# Varying a minibinder against a Bacillus aquiflavi EndoU protein

The target is an EndoU domain-containing protein from Bacillus aquiflavi.

Target sequence: MEEKILWGQRKDPNKNKIIGGHSPNINNSHPNYATETISVNPDGTKSIKYTTQFSDGNLAKIKTSTVFPDGWSDTKILDSIAGIGNFTPISIRGRDGATWHRGIVDGVEIDVIKKGDHVISGYPTGKTNGPAPVGFTK

Starting binder, 65 residues: LSEEFRKLLLASMREMVRALAGLPTSSYEDLKGNPYSAEYEAAYERFNAAHKAMRERFEREEAAQ

A model of the two together, with the target as the first chain:
Amino acid sequence: MEEKILWGQRKDPNKNKIIGGHSPNINNSHPNYATETISVNPDGTKSIKYTTQFSDGNLAKIKTSTVFPDGWSDTKILDSIAGIGNFTPISIRGRDGATWHRGIVDGVEIDVIKKGDHVISGYPTGKTNGPAPVGFTK
Amino acid sequence: LSEEFRKLLLASMREMVRALAGLPTSSYEDLKGNPYSAEYEAAYERFNAAHKAMRERFEREEAAQ
Repeated sequence: MEEKILWGQRKDPNKNKIIGGHSPNINNSHPNYATETISVNPDGTKSIKYTTQFSDGNLAKIKTSTVFPDGWSDTKILDSIAGIGNFTPISIRGRDGATWHRGIVDGVEIDVIKKGDHVISGYPTGKTNGPAPVGFTK
Repeated sequence: LSEEFRKLLLASMREMVRALAGLPTSSYEDLKGNPYSAEYEAAYERFNAAHKAMRERFEREEAAQ
């Protein structure tokens, strides 16, 4: 879960798709990431496109992601997500019972998706009062 | 790998991202199954193969020292 949120996760080892990756340390200074910044949002988050090299030598297919603002530590990111995950959920996804939680930390709107007590997703929206994630309603 | 070889591998990765950032990643609005166009897939495969070949060459050169 921490790896998916911060650095991205290769869900299927037979494929080169990557999901997640929201750390601001996903940048061109990182020894194993390459990025192109698409836009900088007013809240300090950024929309980027990135790749990384997997352990088998393959490159990830390009992932579009919103990353937390520069200067947010891994600890701040994960603590913010955990804290927002303790809020009353906004709604429940019908197909699997996942819960959607949203909060603002230092001006950044963050979505957290849980199944039971388990955080399965956490990311900055890059927006103010953005739309519900797919499968959820406001 | 040496710092020089690592920098060249990162440059290869940056070249791919720059080249592919502007390509369509999904077809027409009603297609949800594959977010990557055929043009993207072909270009990605070329970059991925070239990158892997470069990495394999660098590993051989380091092992021969």

All structures and binding outcomes here were computed, not measured.

## Helix 2 and its neighbours

Given Y36→W + R55→H, the binder was predicted to bind no differently. In the binder's loop, W36 still lay against target K61 but lacked tyrosine's hydrogen bond to the target's I62 backbone. On helix 2, H55 kept a hydrogen bond to target Q53. The starting design remained the running best.

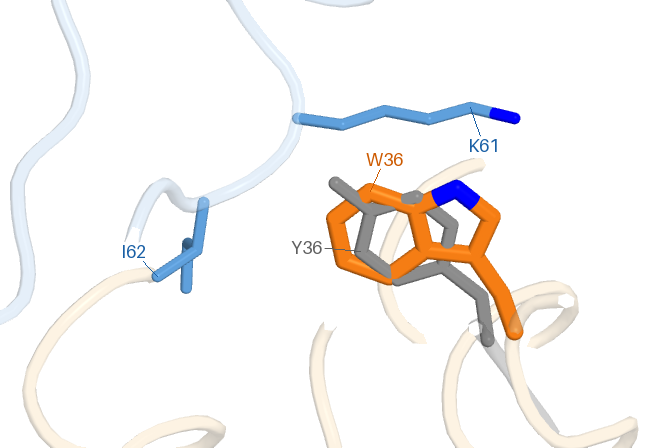
Y36→W near target K61 and I62, with the old side chain gray, the new one orange and target residues blue. Only one of the repeated predictions is pictured each time, with dashes for its possible hydrogen bonds; a bond that most other predictions lack is treated as absent in the text.

With Y44→D + N48→F, both on helix 2, the binder ranked far below the running best in predicted binding. Y44 had lain across target L59 and K61, hydrogen bonding to N16 and the L59 backbone; the short aspartate only grazed K61. F48 touched target L59 but could not replace asparagine's hydrogen bonds to N58 and the L59 backbone. Either loss could have been responsible.

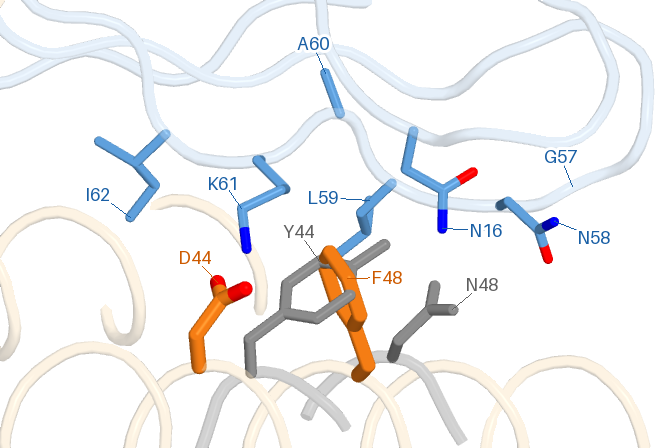
Y44→D + N48→F beside target N16, N58, L59 and K61.

M13→Q + N48→W made a likely much poorer binder. On helix 1, methionine had nestled among target Y33, T51, T52, Q53 and L59, whereas glutamine reached only L59. W48 hydrogen bonded to target N58 but not to the L59 backbone, and binder K52 lost its hold on target G57 and N58. The bulky indole may have disturbed this polar patch.

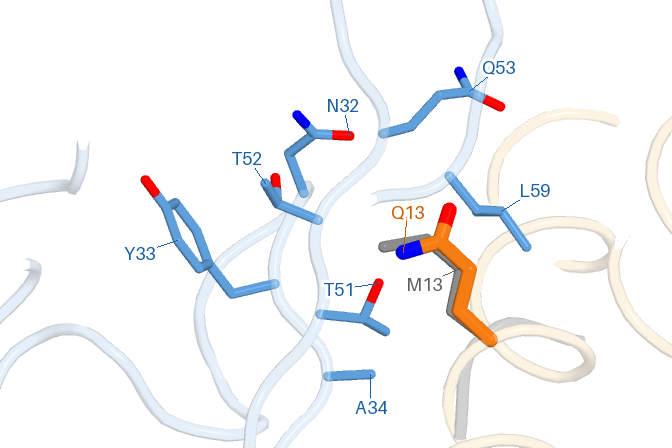
M13→Q among target Y33, T51, T52, Q53 and L59.

## Helix 1 and the surrounding contacts

The variant L10→P + A21→K + N48→K was a far weaker binder in the prediction. On helix 1, L10 had touched target P31 and N32, and A21 target E36. No reliable pose emerged, so new contacts could not be read. Proline can break a helix, and N48 had again been replaced, but the cause stayed unresolved.

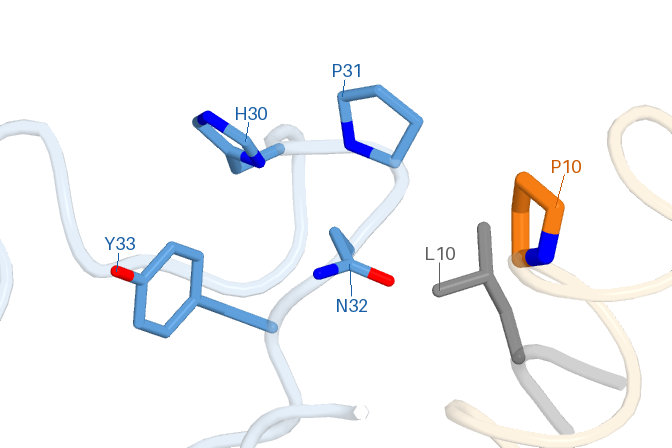
L10→P near target P31 and N32.

L10→M + K52→I left predicted binding about the same. The flexible methionine kept target P31 and N32 and also reached Y33. On helix 2, I52 still touched target N58 but gave up lysine's hydrogen bond to it and the G57 contact, which therefore seemed dispensable.

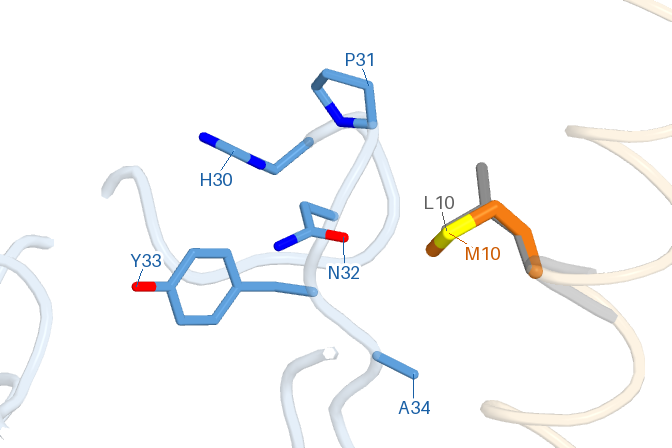
L10→M beside target P31, N32 and Y33.

Given R14→E + Y36→F + R55→I, the binder was expected to bind about as well as before. On helix 1, E14 kept target A34 but lost N28. F36 stayed against target K61, with no hydroxyl to offer the I62 backbone, and I55 traded target Q53 for G57. Neither lost hydrogen bond appeared essential.

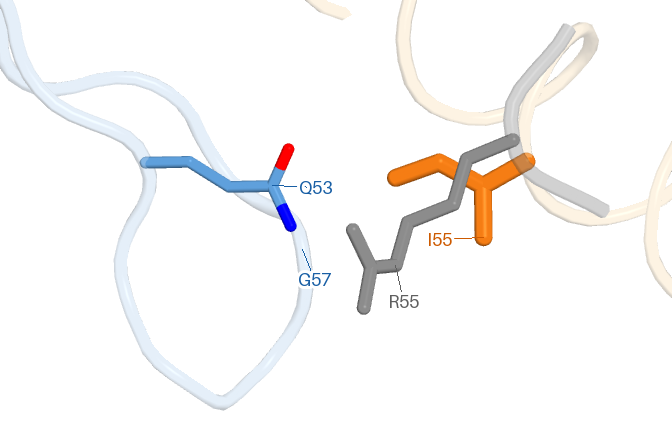
R55→I near target Q53 and G57.

With V17→Y + L20→I + R55→S, predicted binding fell far below the running best. On helix 1, the compact V17 had fitted against target A34, T35, E36 and T51; tyrosine met E36 and K49 instead. Nearby I20 only brushed target I62, while S55 still hydrogen bonded to target Q53. The binder shifted and L10 lost its contacts, perhaps because the ring was too large for valine's place.

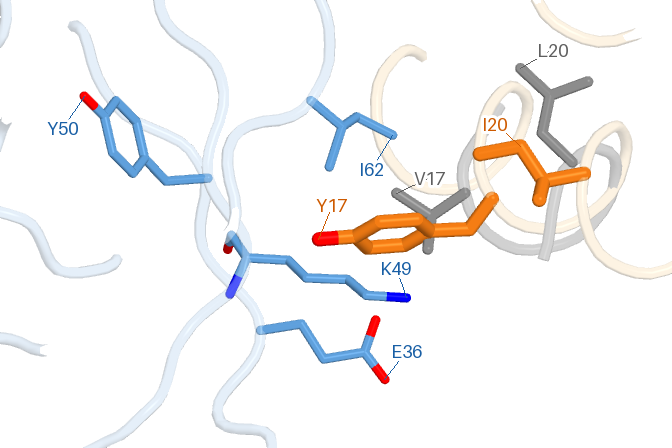
V17→Y + L20→I near target E36, K49 and I62, with the old binder laid onto the new pose.

L10→F + E41→R + R55→L was likely on par with the running best. F10 moved to target N28 and A34, and L55 to target G57. Reversing the charge at 41, on helix 2, removed the salt bridge to target K61, although a new one between binder R14 and target E36 may have compensated.

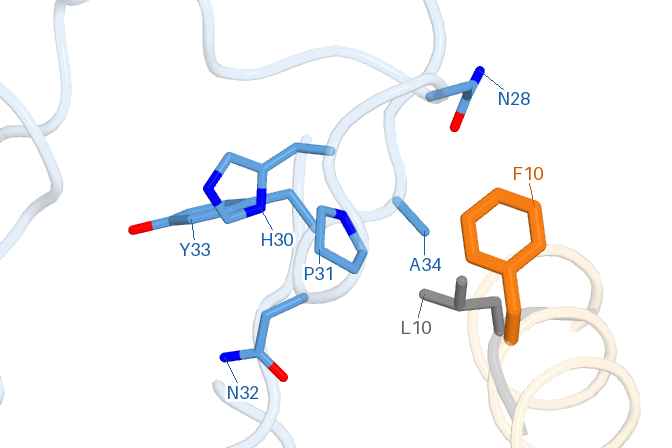
F10 from L10→F, with target N28, P31, N32 and A34.

The variant V17→T + L20→V was a weaker binder in the model. T17 touched target T35, E36 and I62 but no longer A34 or T51, and the shorter V20 still met target I62. A hydroxyl at 17 and less bulk at 20 plausibly made a poorer hydrophobic fit.

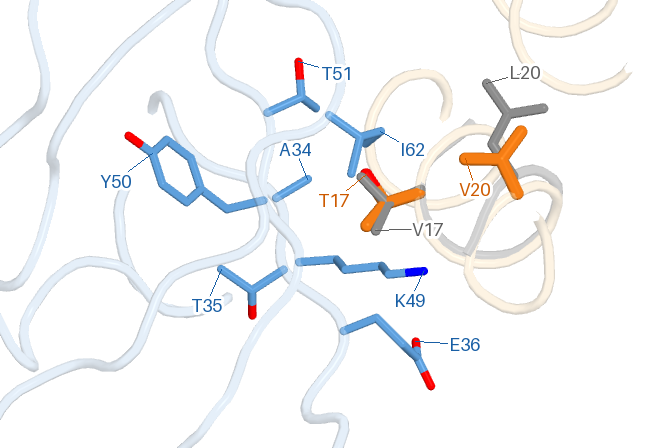
V17→T + L20→V beside target A34, T35, E36, T51 and I62.

R6→K + Y36→F left modelled binding essentially unchanged. Neither arginine nor lysine at 6, early in helix 1, engaged the target steadily. This time F36 also lost steady contact with target K61, suggesting that position 36 contributed little. The starting design was still the running best.

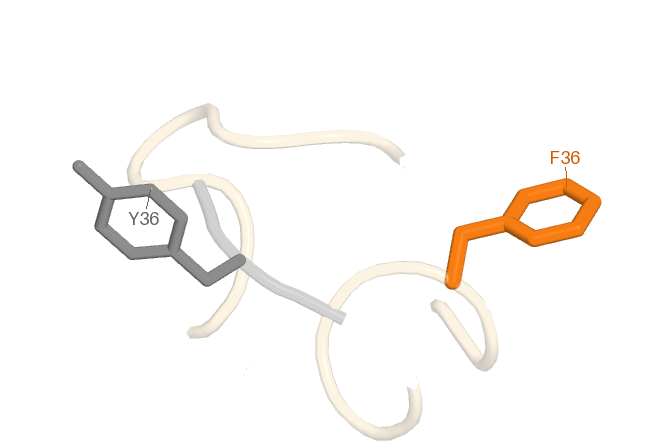
Y36→F, with the old binder laid onto the new pose and no target residue close enough to draw.

## The connecting loop and the end of helix 1

Given S27→E + E29→D, the binder was predicted to bind better, and this became the running best. Neither loop position had made steady contact before. Now E27 lay against target T64 and hydrogen bonded through its backbone to K63, while D29 formed a salt bridge with target K63 and a hydrogen bond to the G20 backbone. Binder L23 and T25 also engaged target K49. A well-placed acid suits a lysine-bearing surface, and the pair apparently drew the loop into the interface.

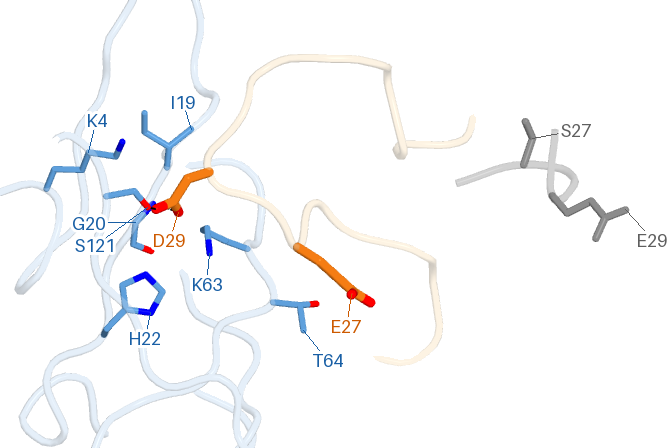
S27→E + E29→D near target G20, K63 and T64, with the old binder laid onto the new pose.

With L20→I + E41→L, the binder ranked far below the new running best in predicted binding. I20 still touched target I62, but L41 could not form the K61 salt bridge, and binder L23 and T25 lost their contacts with target K49. Since losing that bridge had been tolerated earlier, suspicion fell on isoleucine, whose branching near the backbone may have unsettled the adjoining loop.

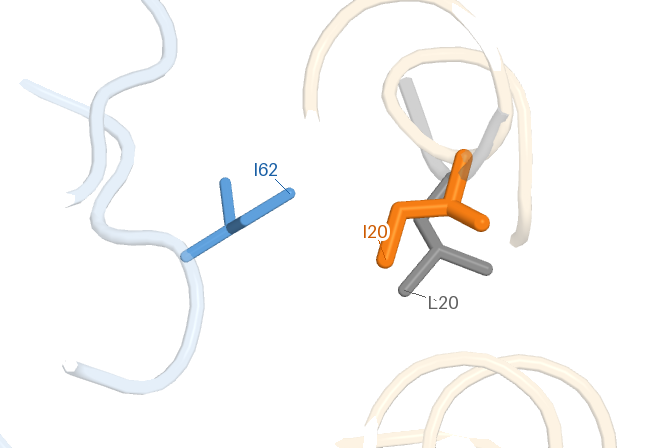
L20→I beside target I62.

M16→N + T25→Y + D29→W gave a likely much poorer binder. On helix 1, methionine had covered target T51, L59 and I62; the shorter, polar asparagine kept only L59. In the loop, Y25 touched target T64 but lost threonine's hydrogen bond to it and its packing against K49 and I62. W29 merely grazed target K17, forfeiting the G20 and K63 bonds. Hydrophobic and polar anchors had thus gone together.

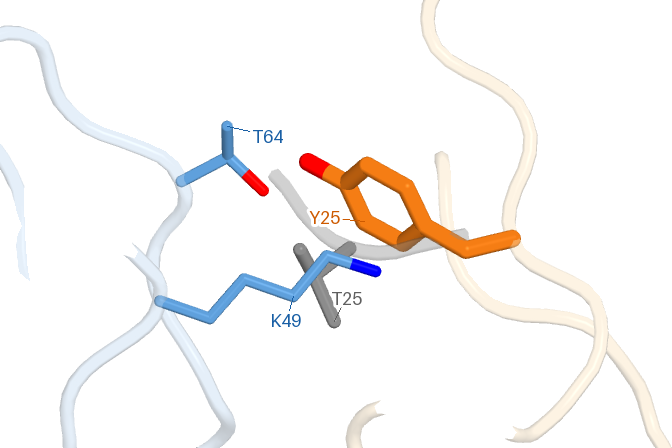
T25→Y near target K49 and T64, with the old binder laid onto the new pose.

The variant R18→K + L20→F + Y28→F was predicted to be a weaker binder. K18 on helix 1 only skimmed target E36, as arginine had, and loop position 28 stayed without steady contact. F20 retained target I62, but binder T25 no longer packed against target K49 and I62, so the larger ring may have crowded the loop.

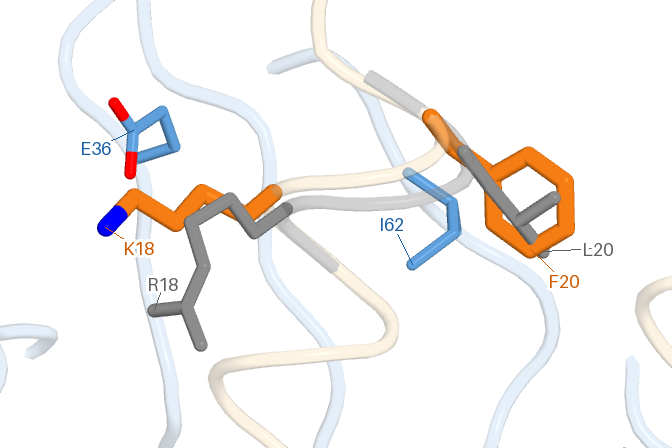
R18→K + L20→F near target E36 and I62.

T25→D + Y44→R + K52→Y sharply weakened predicted binding. D25 looked well matched, forming a salt bridge with target K49 and hydrogen bonds to T64. On helix 2, however, neither R44 nor Y52 held the target, and the binder shifted. Replacing the ring at 44 with a positive charge near target K61 was a plausible cause.

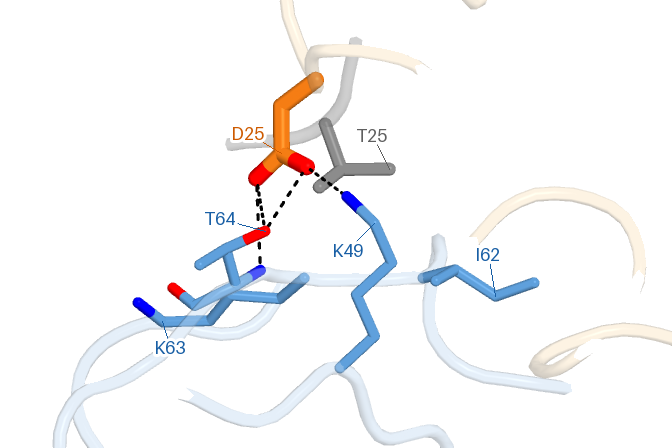
T25→D beside target K49, I62, K63 and T64.

Given M13→Q + A21→K + S26→P, the binder was expected to bind better, and these mutations were carried forward. Q13 again kept only target L59 from methionine's packing, but now hydrogen bonded to the N32 backbone. K21 added a salt bridge to target E36 while retaining its backbone bond to K49. P26 preserved the backbone pairing with target T64 and may have stiffened the loop, where binder E27 gained a hydrogen bond to target T66. Credit could not be divided, but Q13 and K21 were evidently acceptable here, pointing to their partner mutations in the earlier variants.

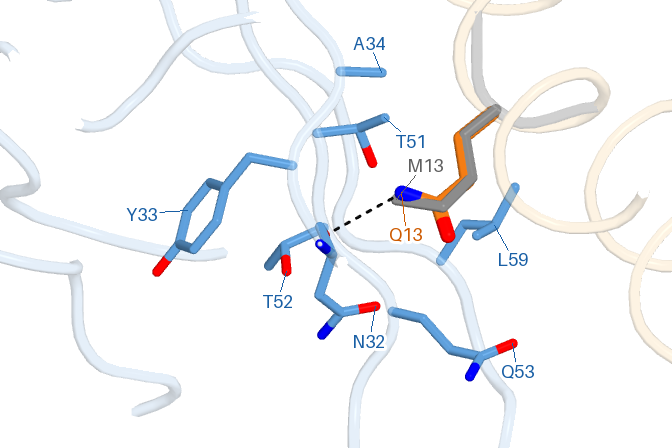
M13→Q near target N32, Y33, T51, Q53 and L59.

## The loop and helix 2 along target Q53 to K61

With L23→A + R55→L, the binder ranked alongside the running best in predicted binding. Loop position 23 bonded to target K49 through its backbone, which alanine could do equally well. L55 only brushed target Q53 and G57, where arginine had packed, again suggesting a permissive position. Neither mutation was kept.

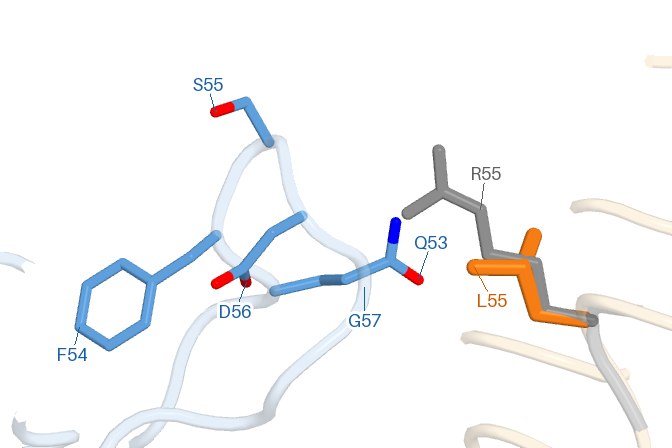
R55→L near target Q53 and G57.

Y36→W + F47→Y + H51→G made a likely far poorer binder. W36 touched target K17 and K61 without tyrosine's I62 bond, and Y47 on helix 2 grazed target L59 as phenylalanine had. H51 had hydrogen bonded to target Q53 and rested against Q53 and L59; glycine did neither. As W36 had been tolerated before, the likeliest cause was G51, which could also loosen the helix.

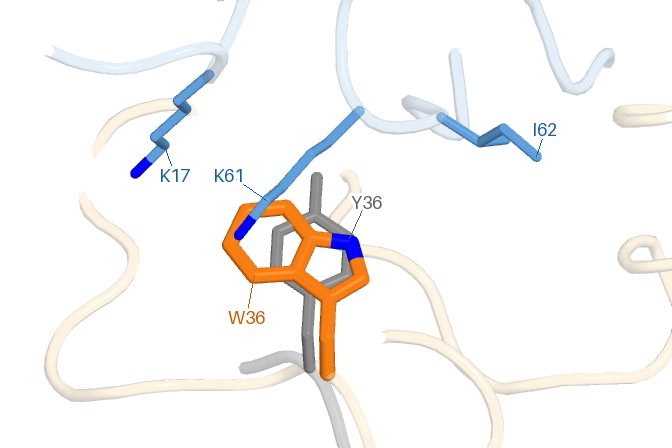
Y36→W beside target K17, K61 and I62.

The variant E41→D + Y44→F was about as effective a binder in the prediction, and was not adopted. D41 kept the salt bridge to target K61. F44 lost tyrosine's hydrogen bonds but packed against target N16, L59, A60 and K61, suggesting that the ring mattered more than the hydroxyl.

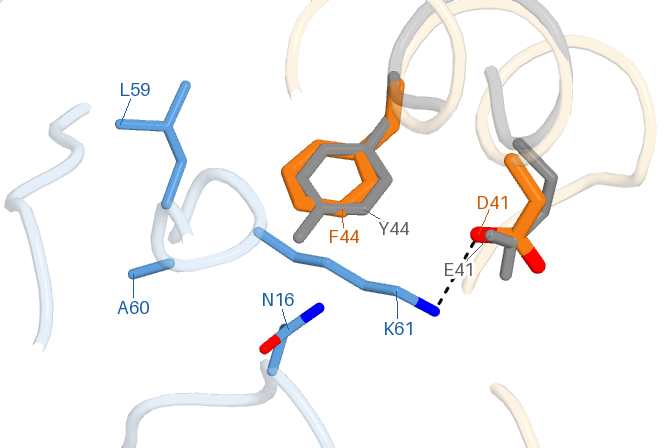
E41→D + Y44→F beside target N16, L59, A60 and K61.

## The interface as a whole

The best design carried M13→Q + A21→K + S26→P + S27→E + E29→D and was predicted to bind better than the start, with a confidently modelled interface. In that model, binder D29 paired with target K4 rather than K63, and binder D30 with target R93.

Final sequence: LSEEFRKLLLASQREMVRALKGLPTPEYDDLKGNPYSAEYEAAYERFNAAHKAMRERFEREEAAQ

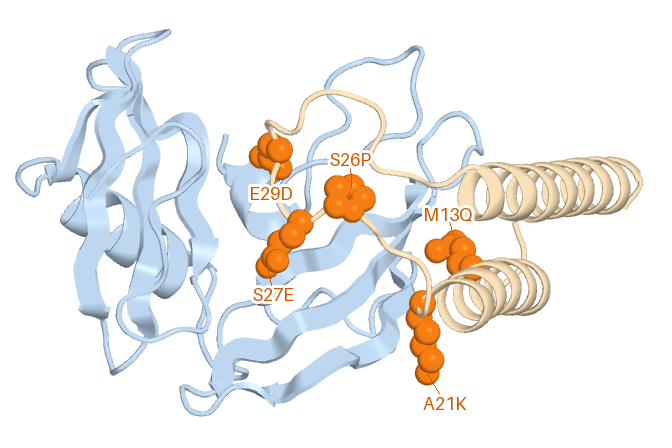
The final complex, with the target pale blue, the binder pale orange and side chains that differ from the start as orange spheres.

The predictions favor a hydrophobic helix 1 face against target T51, L59 and I62: methionine at binder position 16, compact valine at 17 and leucine at 20. On helix 2, they favor an aromatic ring at 44 over target L59 and K61, asparagine at 48 for target N58 and the L59 backbone, and histidine at 51 for target Q53. They also favor a loop that pairs with target T64, with threonine at 25, proline at 26 and acids at 27 and 29, along with lysine at 21 facing target E36.

Binder positions 36 and 55 accepted varied side chains, and 13 accommodated methionine or glutamine. The predictions argue against reshaping 17 or 20, charging 44, replacing N48, putting bulky aromatics at 25 and 29, and placing proline at 10 or glycine at 51. Because mutations always came in groups, each of these preferences is an inference.